Engineer: The target is the Ltp-like HTH region domain-containing protein from Kocuria, a putative host cell surface-exposed lipoprotein.

Target sequence: MVANGANSNHDSNSGGNSQSSSSDGSGKSDDTPADYKAALKKGQSYAQTMNMSKQGIYNQLTSSVEQFTPEAAQYAIDHIDANWNENALKKAKDYQSQQNMSPEAVRTQLTSEIEGFTPEEADYAIQHLNG

Starting minibinder: EEKILEKVIEYDIEFLENFEEEEDDDDDEDELIVDFFRFLIDQYKKVKNANPSKRRAILNRILIDLSKLFKLVRKRERRRRRR

Modelled complex:
Amino acid sequence: MVANGANSNHDSNSGGNSQSSSSDGSGKSDDTPADYKAALKKGQSYAQTMNMSKQGIYNQLTSSVEQFTPEAAQYAIDHIDANWNENALKKAKDYQSQQNMSPEAVRTQLTSEIEGFTPEEADYAIQHLNG
Amino acid sequence: EEKILEKVIEYDIEFLENFEEEEDDDDDEDELIVDFFRFLIDQYKKVKNANPSKRRAILNRILIDLSKLFKLVRKRERRRRRR
Repeated sequence: MVANGANSNHDSNSGGNSQSSSSDGSGKSDDTPADYKAALKKGQSYAQTMNMSKQGIYNQLTSSVEQFTPEAAQYAIDHIDANWNENALKKAKDYQSQQNMSPEAVRTQLTSEIEGFTPEEADYAIQHLNG
Repeated sequence: EEKILEKVIEYDIEFLENFEEEEDDDDDEDELIVDFFRFLIDQYKKVKNANPSKRRAILNRILIDLSKLFKLVRKRERRRRRR
């Protein structure tokens, strides 16, 4: 049982939420490791071909099947050129049209662990699905 | 029902693995498809005795993604026929 006492607020000191993952500052010489490039290539295809979520792609790449390192998979999802909201919408349309899911069933499916869309991406999809 | 779908998925994976044995430069898409579905099958195996709603979510996704796979196979077959 987790005690959520008032004193366990670790966020009270956060002056900056500068956890931006774009701080690598050195992209002039293309020294990116080959496995990072391979992860990005596969991740880009997954995003575009299978309309996967960012988390779903990360899980796929780091799985025992593909065995990319967390670092390579993270590089991939940070550099994939995709509209994640649109991917969620495309998946939602598939579930609605092919499996006749209600909007709430679609939202639950999109945010499931196997799909991995964020609640915000699912909300976007449901909003644009129902019009 | 679920047992039938599991057998269909195993059959499709076995088919895709034999399909990948062709070592051409065009095999990148075949390898991607095989890796993609192997992951889904592994996830299904890990949760098939667990929460029914997690298992259903995986099966739902497999069905959607199988539809996309068939479109990819048909697209490749149409290219082959043109030649």

Analyst: All structures and binding outcomes here are computed rather than measured.

Engineer: For the first round, estimate whether F36L in the binder improves, impairs or maintains binding.

Analyst: It likely improves predicted binding, so L36 enters the parent sequence. In the binder's second helix, leucine meets the same target residues as phenylalanine did: Y46, M50 and M52. A smaller, nonaromatic side chain may fit this hydrophobic patch more comfortably.

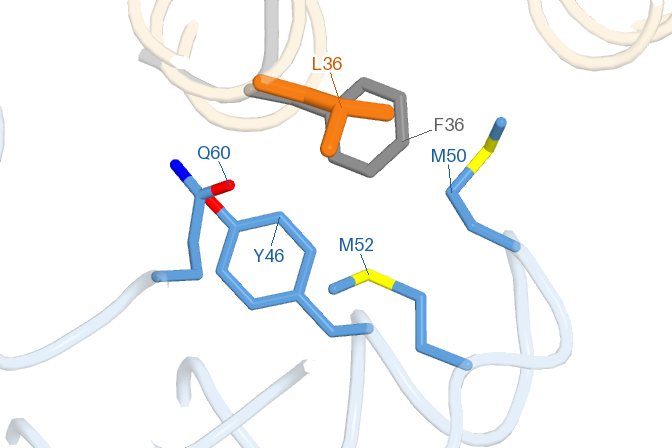
F36L, with the old side chain gray, the new one orange, and target Y46, M50, M52 and Q60 blue. Each close-up shows one of several predicted models, with close polar atoms joined by dashes; a bond that most other predictions lack is treated as absent in the text.

Engineer: Should I prioritize R38Y when choosing which binders to make?

Analyst: No particular reason; predicted binding is about the same, and the parent keeps R38. Both side chains rest against target V65 from the second helix, so the ring seems to offer little beyond arginine's hydrocarbon stem.

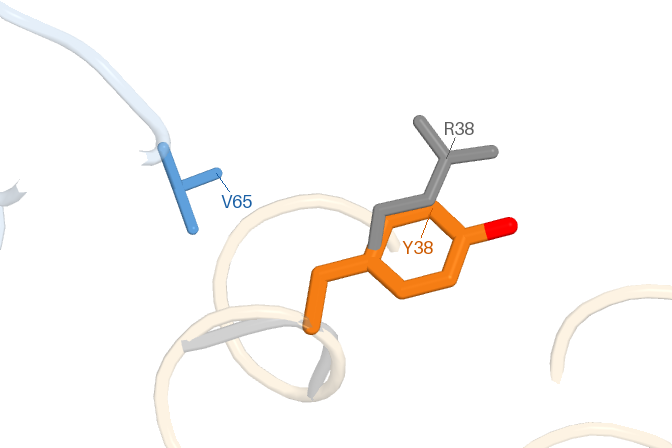
R38Y beside target V65.

Engineer: Could L32I give the binder a tighter hold on the target?

Analyst: No, the modelled hold stays similar, so L32 remains. This second-helix leucine lies against target S45 and Y46. Isoleucine, equal in size but branched differently, also reaches target T49, with no evident benefit.

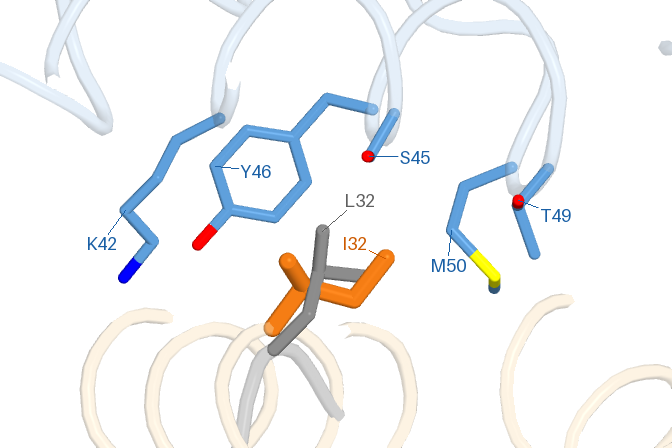
L32I with target K42, S45, Y46, T49 and M50.

Engineer: Quick sanity check on L36R with A57L: gain, loss or wash?

Analyst: A predicted gain, and both swaps join the parent. Arginine keeps target Y46 and M52, gives up M50 and adds a hydrogen bond to Q60. In the third helix, leucine preserves alanine's backbone hydrogen bond with target Q109 and adds packing against Q109 and S112.

Elsewhere, binder L69 picks up target M50, while binder F39 loses target N59, and binder F39 and L40 both leave target I114. The new polar bond or the added packing could explain the gain, but this round cannot separate them.

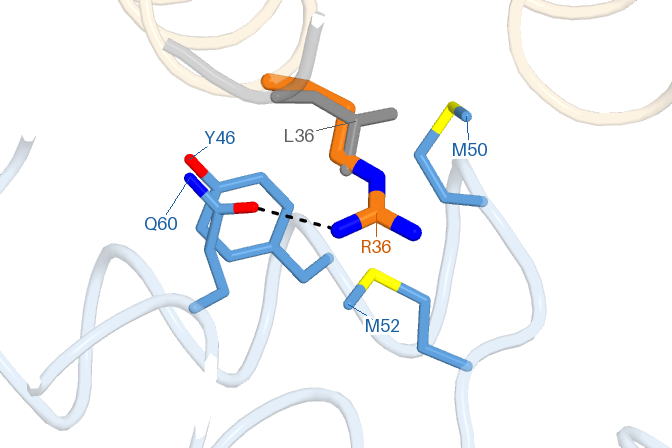
L36R among target Y46, M50, M52 and Q60.

Engineer: What is your estimate for R61F with I64S: is binding improved, impaired or maintained?

Analyst: Maintained, by prediction, and neither third-helix swap is kept. Phenylalanine stays against target I114 and E115 but lacks arginine's hydrogen bond to the I114 backbone. Isoleucine spans target K91, D94, Y95, Q98 and Q99, whereas serine retains only Y95. Other contacts shift both ways, without clearly explaining why these losses are tolerated.

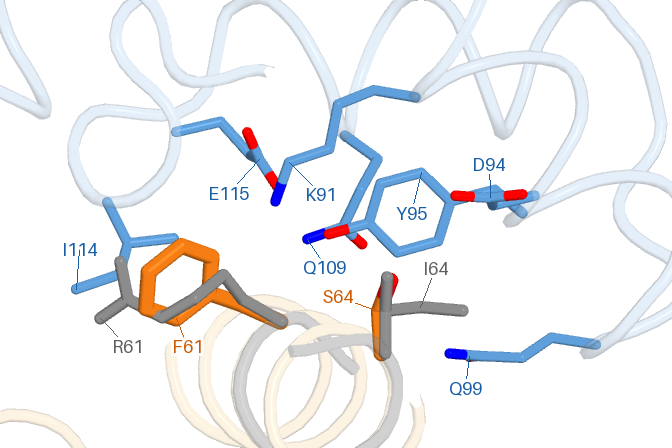
R61F and I64S with target K91, D94, Y95, Q99, Q109, I114 and E115.

Engineer: Does E23A plus N60R deserve priority?

Analyst: Yes, predicted binding rises, and both carry forward. At third-helix position 60, arginine keeps the backbone hydrogen bond with target Q99 and trades asparagine's contacts with target Q109 for another hydrogen bond to Q99 and packing against M101. Binder E31 also gains a salt bridge to target K42.

Binder position 23 sits in a loop with no lasting target contact either way. Arginine's longer reach is therefore the more plausible cause, though neither swap appears alone.

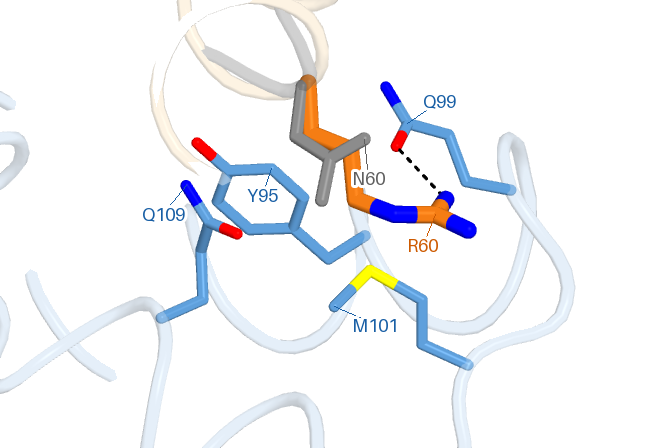
N60R near target Y95, Q99, M101 and Q109.

Engineer: Could D35E with K54E tighten the hold?

Analyst: No, the predicted hold is far looser, so the parent stands. In the second helix, the longer glutamate keeps aspartate's salt bridge to target K42 and stays near the like-charged E66, but loses V65 packing and the backbone hydrogen bond with Q60. In the third helix, K54E reverses a charge and removes the salt bridge to target E113. Either swap could be costly, or both.

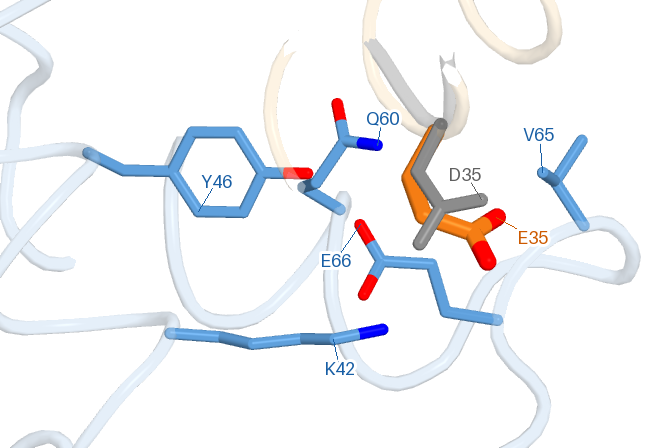
D35E with target K42, Y46, Q60, V65 and E66.

Engineer: Quick check on I58A with S67I: gain, loss or wash?

Analyst: A computed wash, and neither third-helix swap stays. Alanine gives up most of isoleucine's contact with target I114, and binder position 67 only grazes target Q98 in either form. The bridge from binder E31 to target K42 also disappears, suggesting that neither lost contact is essential.

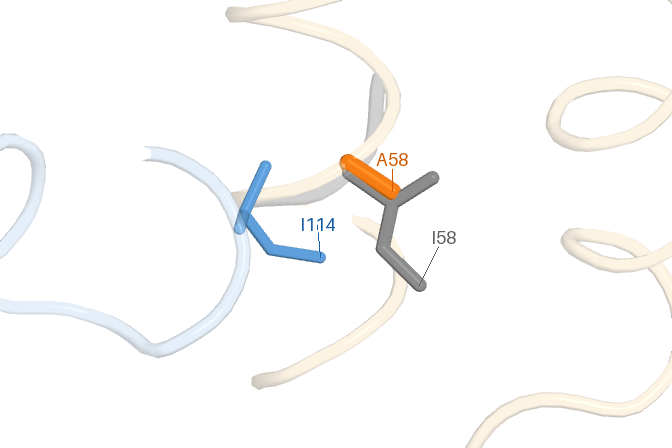
I58A beside target I114.

Engineer: Estimate the effect of R61F on its own.

Analyst: It likely maintains predicted binding, so R61 stays. Again the ring covers target I114 and E115 without arginine's hydrogen bond, while binder Q43 gains contact with target I114 and binder I58 loses it. Packing may be enough at this position.

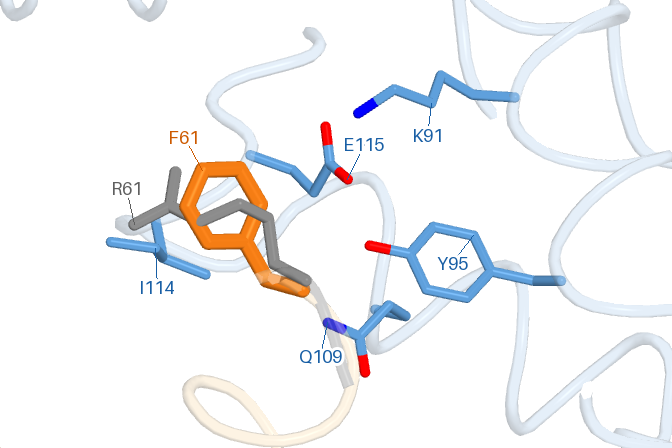
R61F with target K91, Y95, Q109, I114 and E115.

Engineer: Should I prioritize L5I with E14A?

Analyst: No particular reason; expected binding hardly changes, and the parent is retained. Both positions are in the first helix and make no consistent target contact before or after. Binder R60 gains packing against target Q109, while binder E31 loses its bridge.

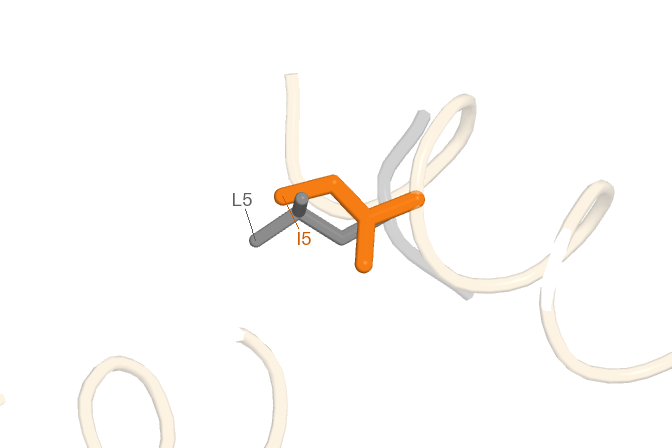
L5I, with no target residue close enough to draw.

Engineer: Could F39Y with R83Q give a tighter hold?

Analyst: No, the predicted hold is similar, and neither is adopted. In the second helix, either ring lies against target Q60 and S63, and tyrosine's hydroxyl finds no new target partner. Binder position 83 is in a loop and engages nothing steadily on the target. Binder R60 loses its added hydrogen bond to target Q99, so that bond may be dispensable.

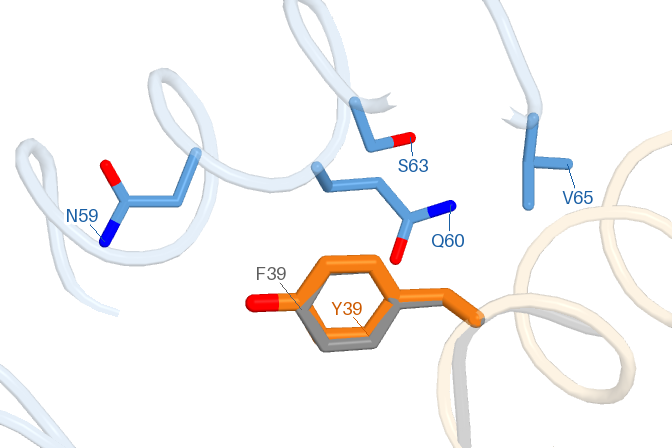
F39Y near target N59, Q60, S63 and V65.

Engineer: R36Y together with I64W: gain, loss or wash?

Analyst: A large predicted loss, so both are dropped. Tyrosine touches target Y46, M50, M52 and Q60 but lacks arginine's hydrogen bond to Q60. Tryptophan leaves target Q98 and Q99, reaches M50 and N51, and hydrogen-bonds to D94. Meanwhile, binder D35 loses target Q60 and V65, and binder E31 loses its bridge. The bulky rings may shift how the helices sit, though the blame cannot be divided.

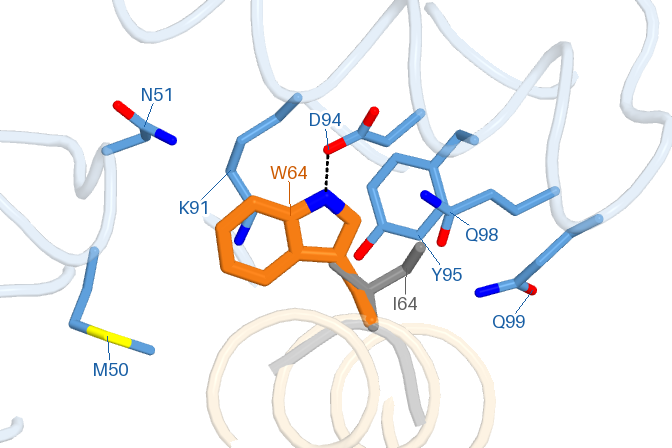
I64W among target M50, N51, K91, D94, Y95, Q98 and Q99.

Engineer: Would R36A with L57M improve, impair or maintain binding?

Analyst: It is predicted to impair binding, and the parent stays. Alanine only skims target Y46 and Q60, losing arginine's hydrogen bond and M52 packing. Methionine preserves leucine's contacts with target Q109 but not S112. Both positions cover less of the target, which plausibly accounts for the decline.

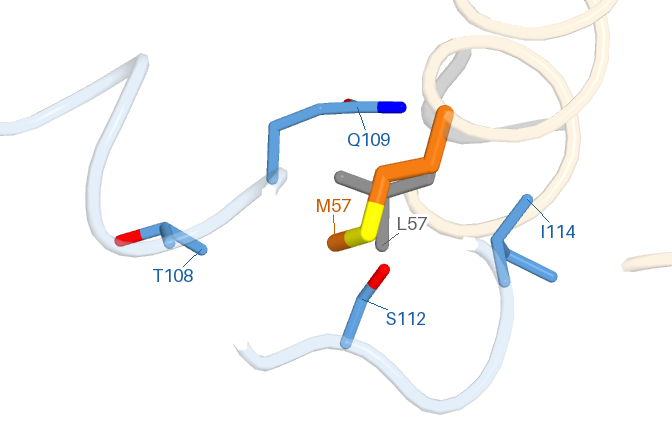
L57M with target T108, Q109, S112 and I114.

Engineer: Is E31N with K68R worth prioritizing?

Analyst: Not particularly; computed binding is about level, so neither is kept. In the second helix, asparagine forfeits the salt bridge to target K42. In the third, arginine retains lysine's packing against target M50 but loses the N51 hydrogen bond and D94 salt bridge. The contacts do not explain why this costs so little.

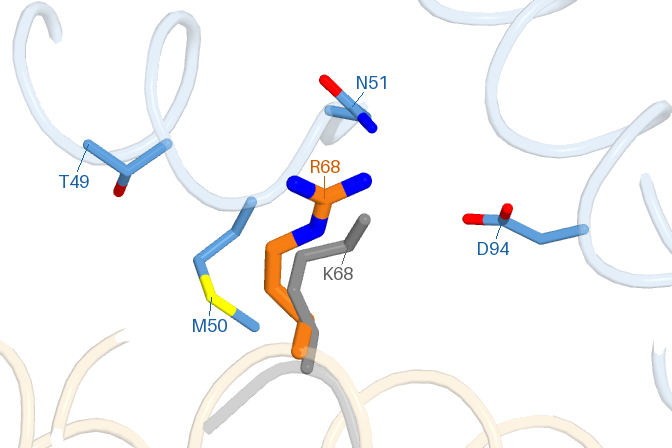
K68R near target T49, M50, N51 and D94.

Engineer: Could R36F with K71Q strengthen the hold?

Analyst: No, the modelled hold is looser, and the parent is unchanged. Phenylalanine regains target M50 but cannot supply arginine's hydrogen bond to Q60. As in the tyrosine round, binder D35 loses target Q60 and V65. Binder K71, in the third helix, merely brushes target Q98, and glutamine has no steady contact. That makes position 36 the likelier cause, consistent with leucine outperforming phenylalanine earlier.

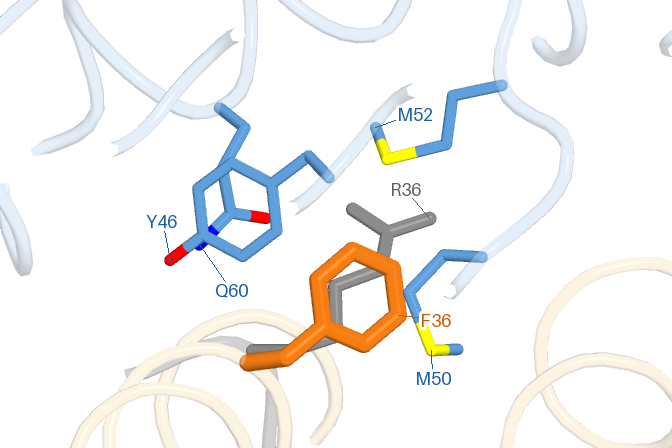
R36F among target Y46, M50, M52 and Q60.

Engineer: Sanity check on L32I with K68F: gain, loss or wash?

Analyst: A large loss in predicted binding, so neither carries forward. Isoleucine keeps target S45 and Y46 and adds K42. Phenylalanine lies against target M50, K91 and D94, without lysine's bonds to N51 and D94.

L32I alone is neutral in an earlier parent, which points toward K68F. Since arginine loses the same bonds with little effect, the trouble may be placing an uncharged, hydrophobic ring among charged residues.

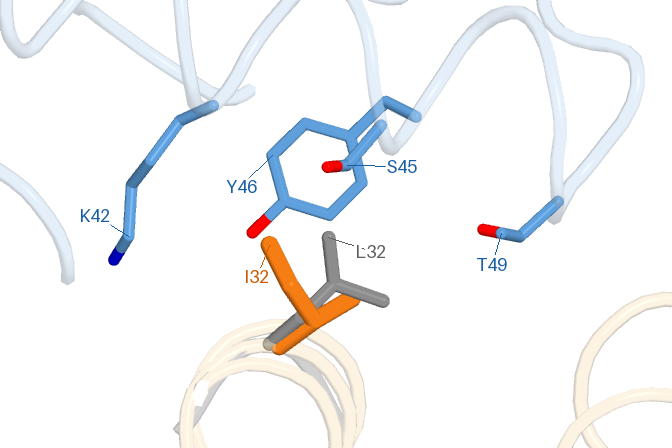
L32I with target K42, S45, Y46 and T49.

Engineer: Which design comes out best overall?

Analyst: The parent carrying E23A, F36R, A57L and N60R. Its predicted binding is far better than the starting design's, and its interface is modelled with confidence.

Final sequence: EEKILEKVIEYDIEFLENFEEEADDDDDEDELIVDRFRFLIDQYKKVKNANPSKRRLILRRILIDLSKLFKLVRKRERRRRRR

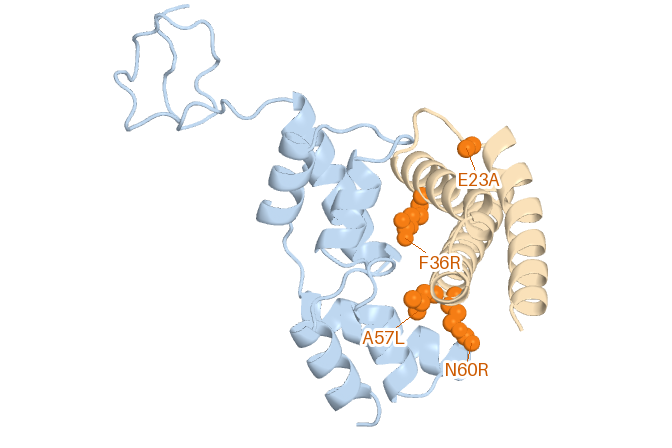
The final complex, with the target pale blue, the binder pale orange and side chains that differ from the start as orange spheres.

Engineer: What does this target want from a binder?

Analyst: The predictions favor an interface on the binder's second and third helices that combines packing with polar bonds. At binder position 36, they favor arginine, which lies along target Y46 and M52 and bonds to Q60. They also favor leucine at 57 against target Q109 and S112, and arginine at 60 against target Q99 and M101.

They support keeping the short, acidic binder D35 by target K42 and Q60, binder K54 opposite target E113, and a positive side chain at binder 68 near target D94. Most of these preferences rest on paired swaps, so individual credit is uncertain.

Binder positions 32, 38, 39, 58 and 61 show some latitude, and 64 tolerates shrinking. The predictions disfavor designs with an aromatic ring or alanine at binder position 36, tryptophan at 64, phenylalanine at 68, or glutamates at both 35 and 54.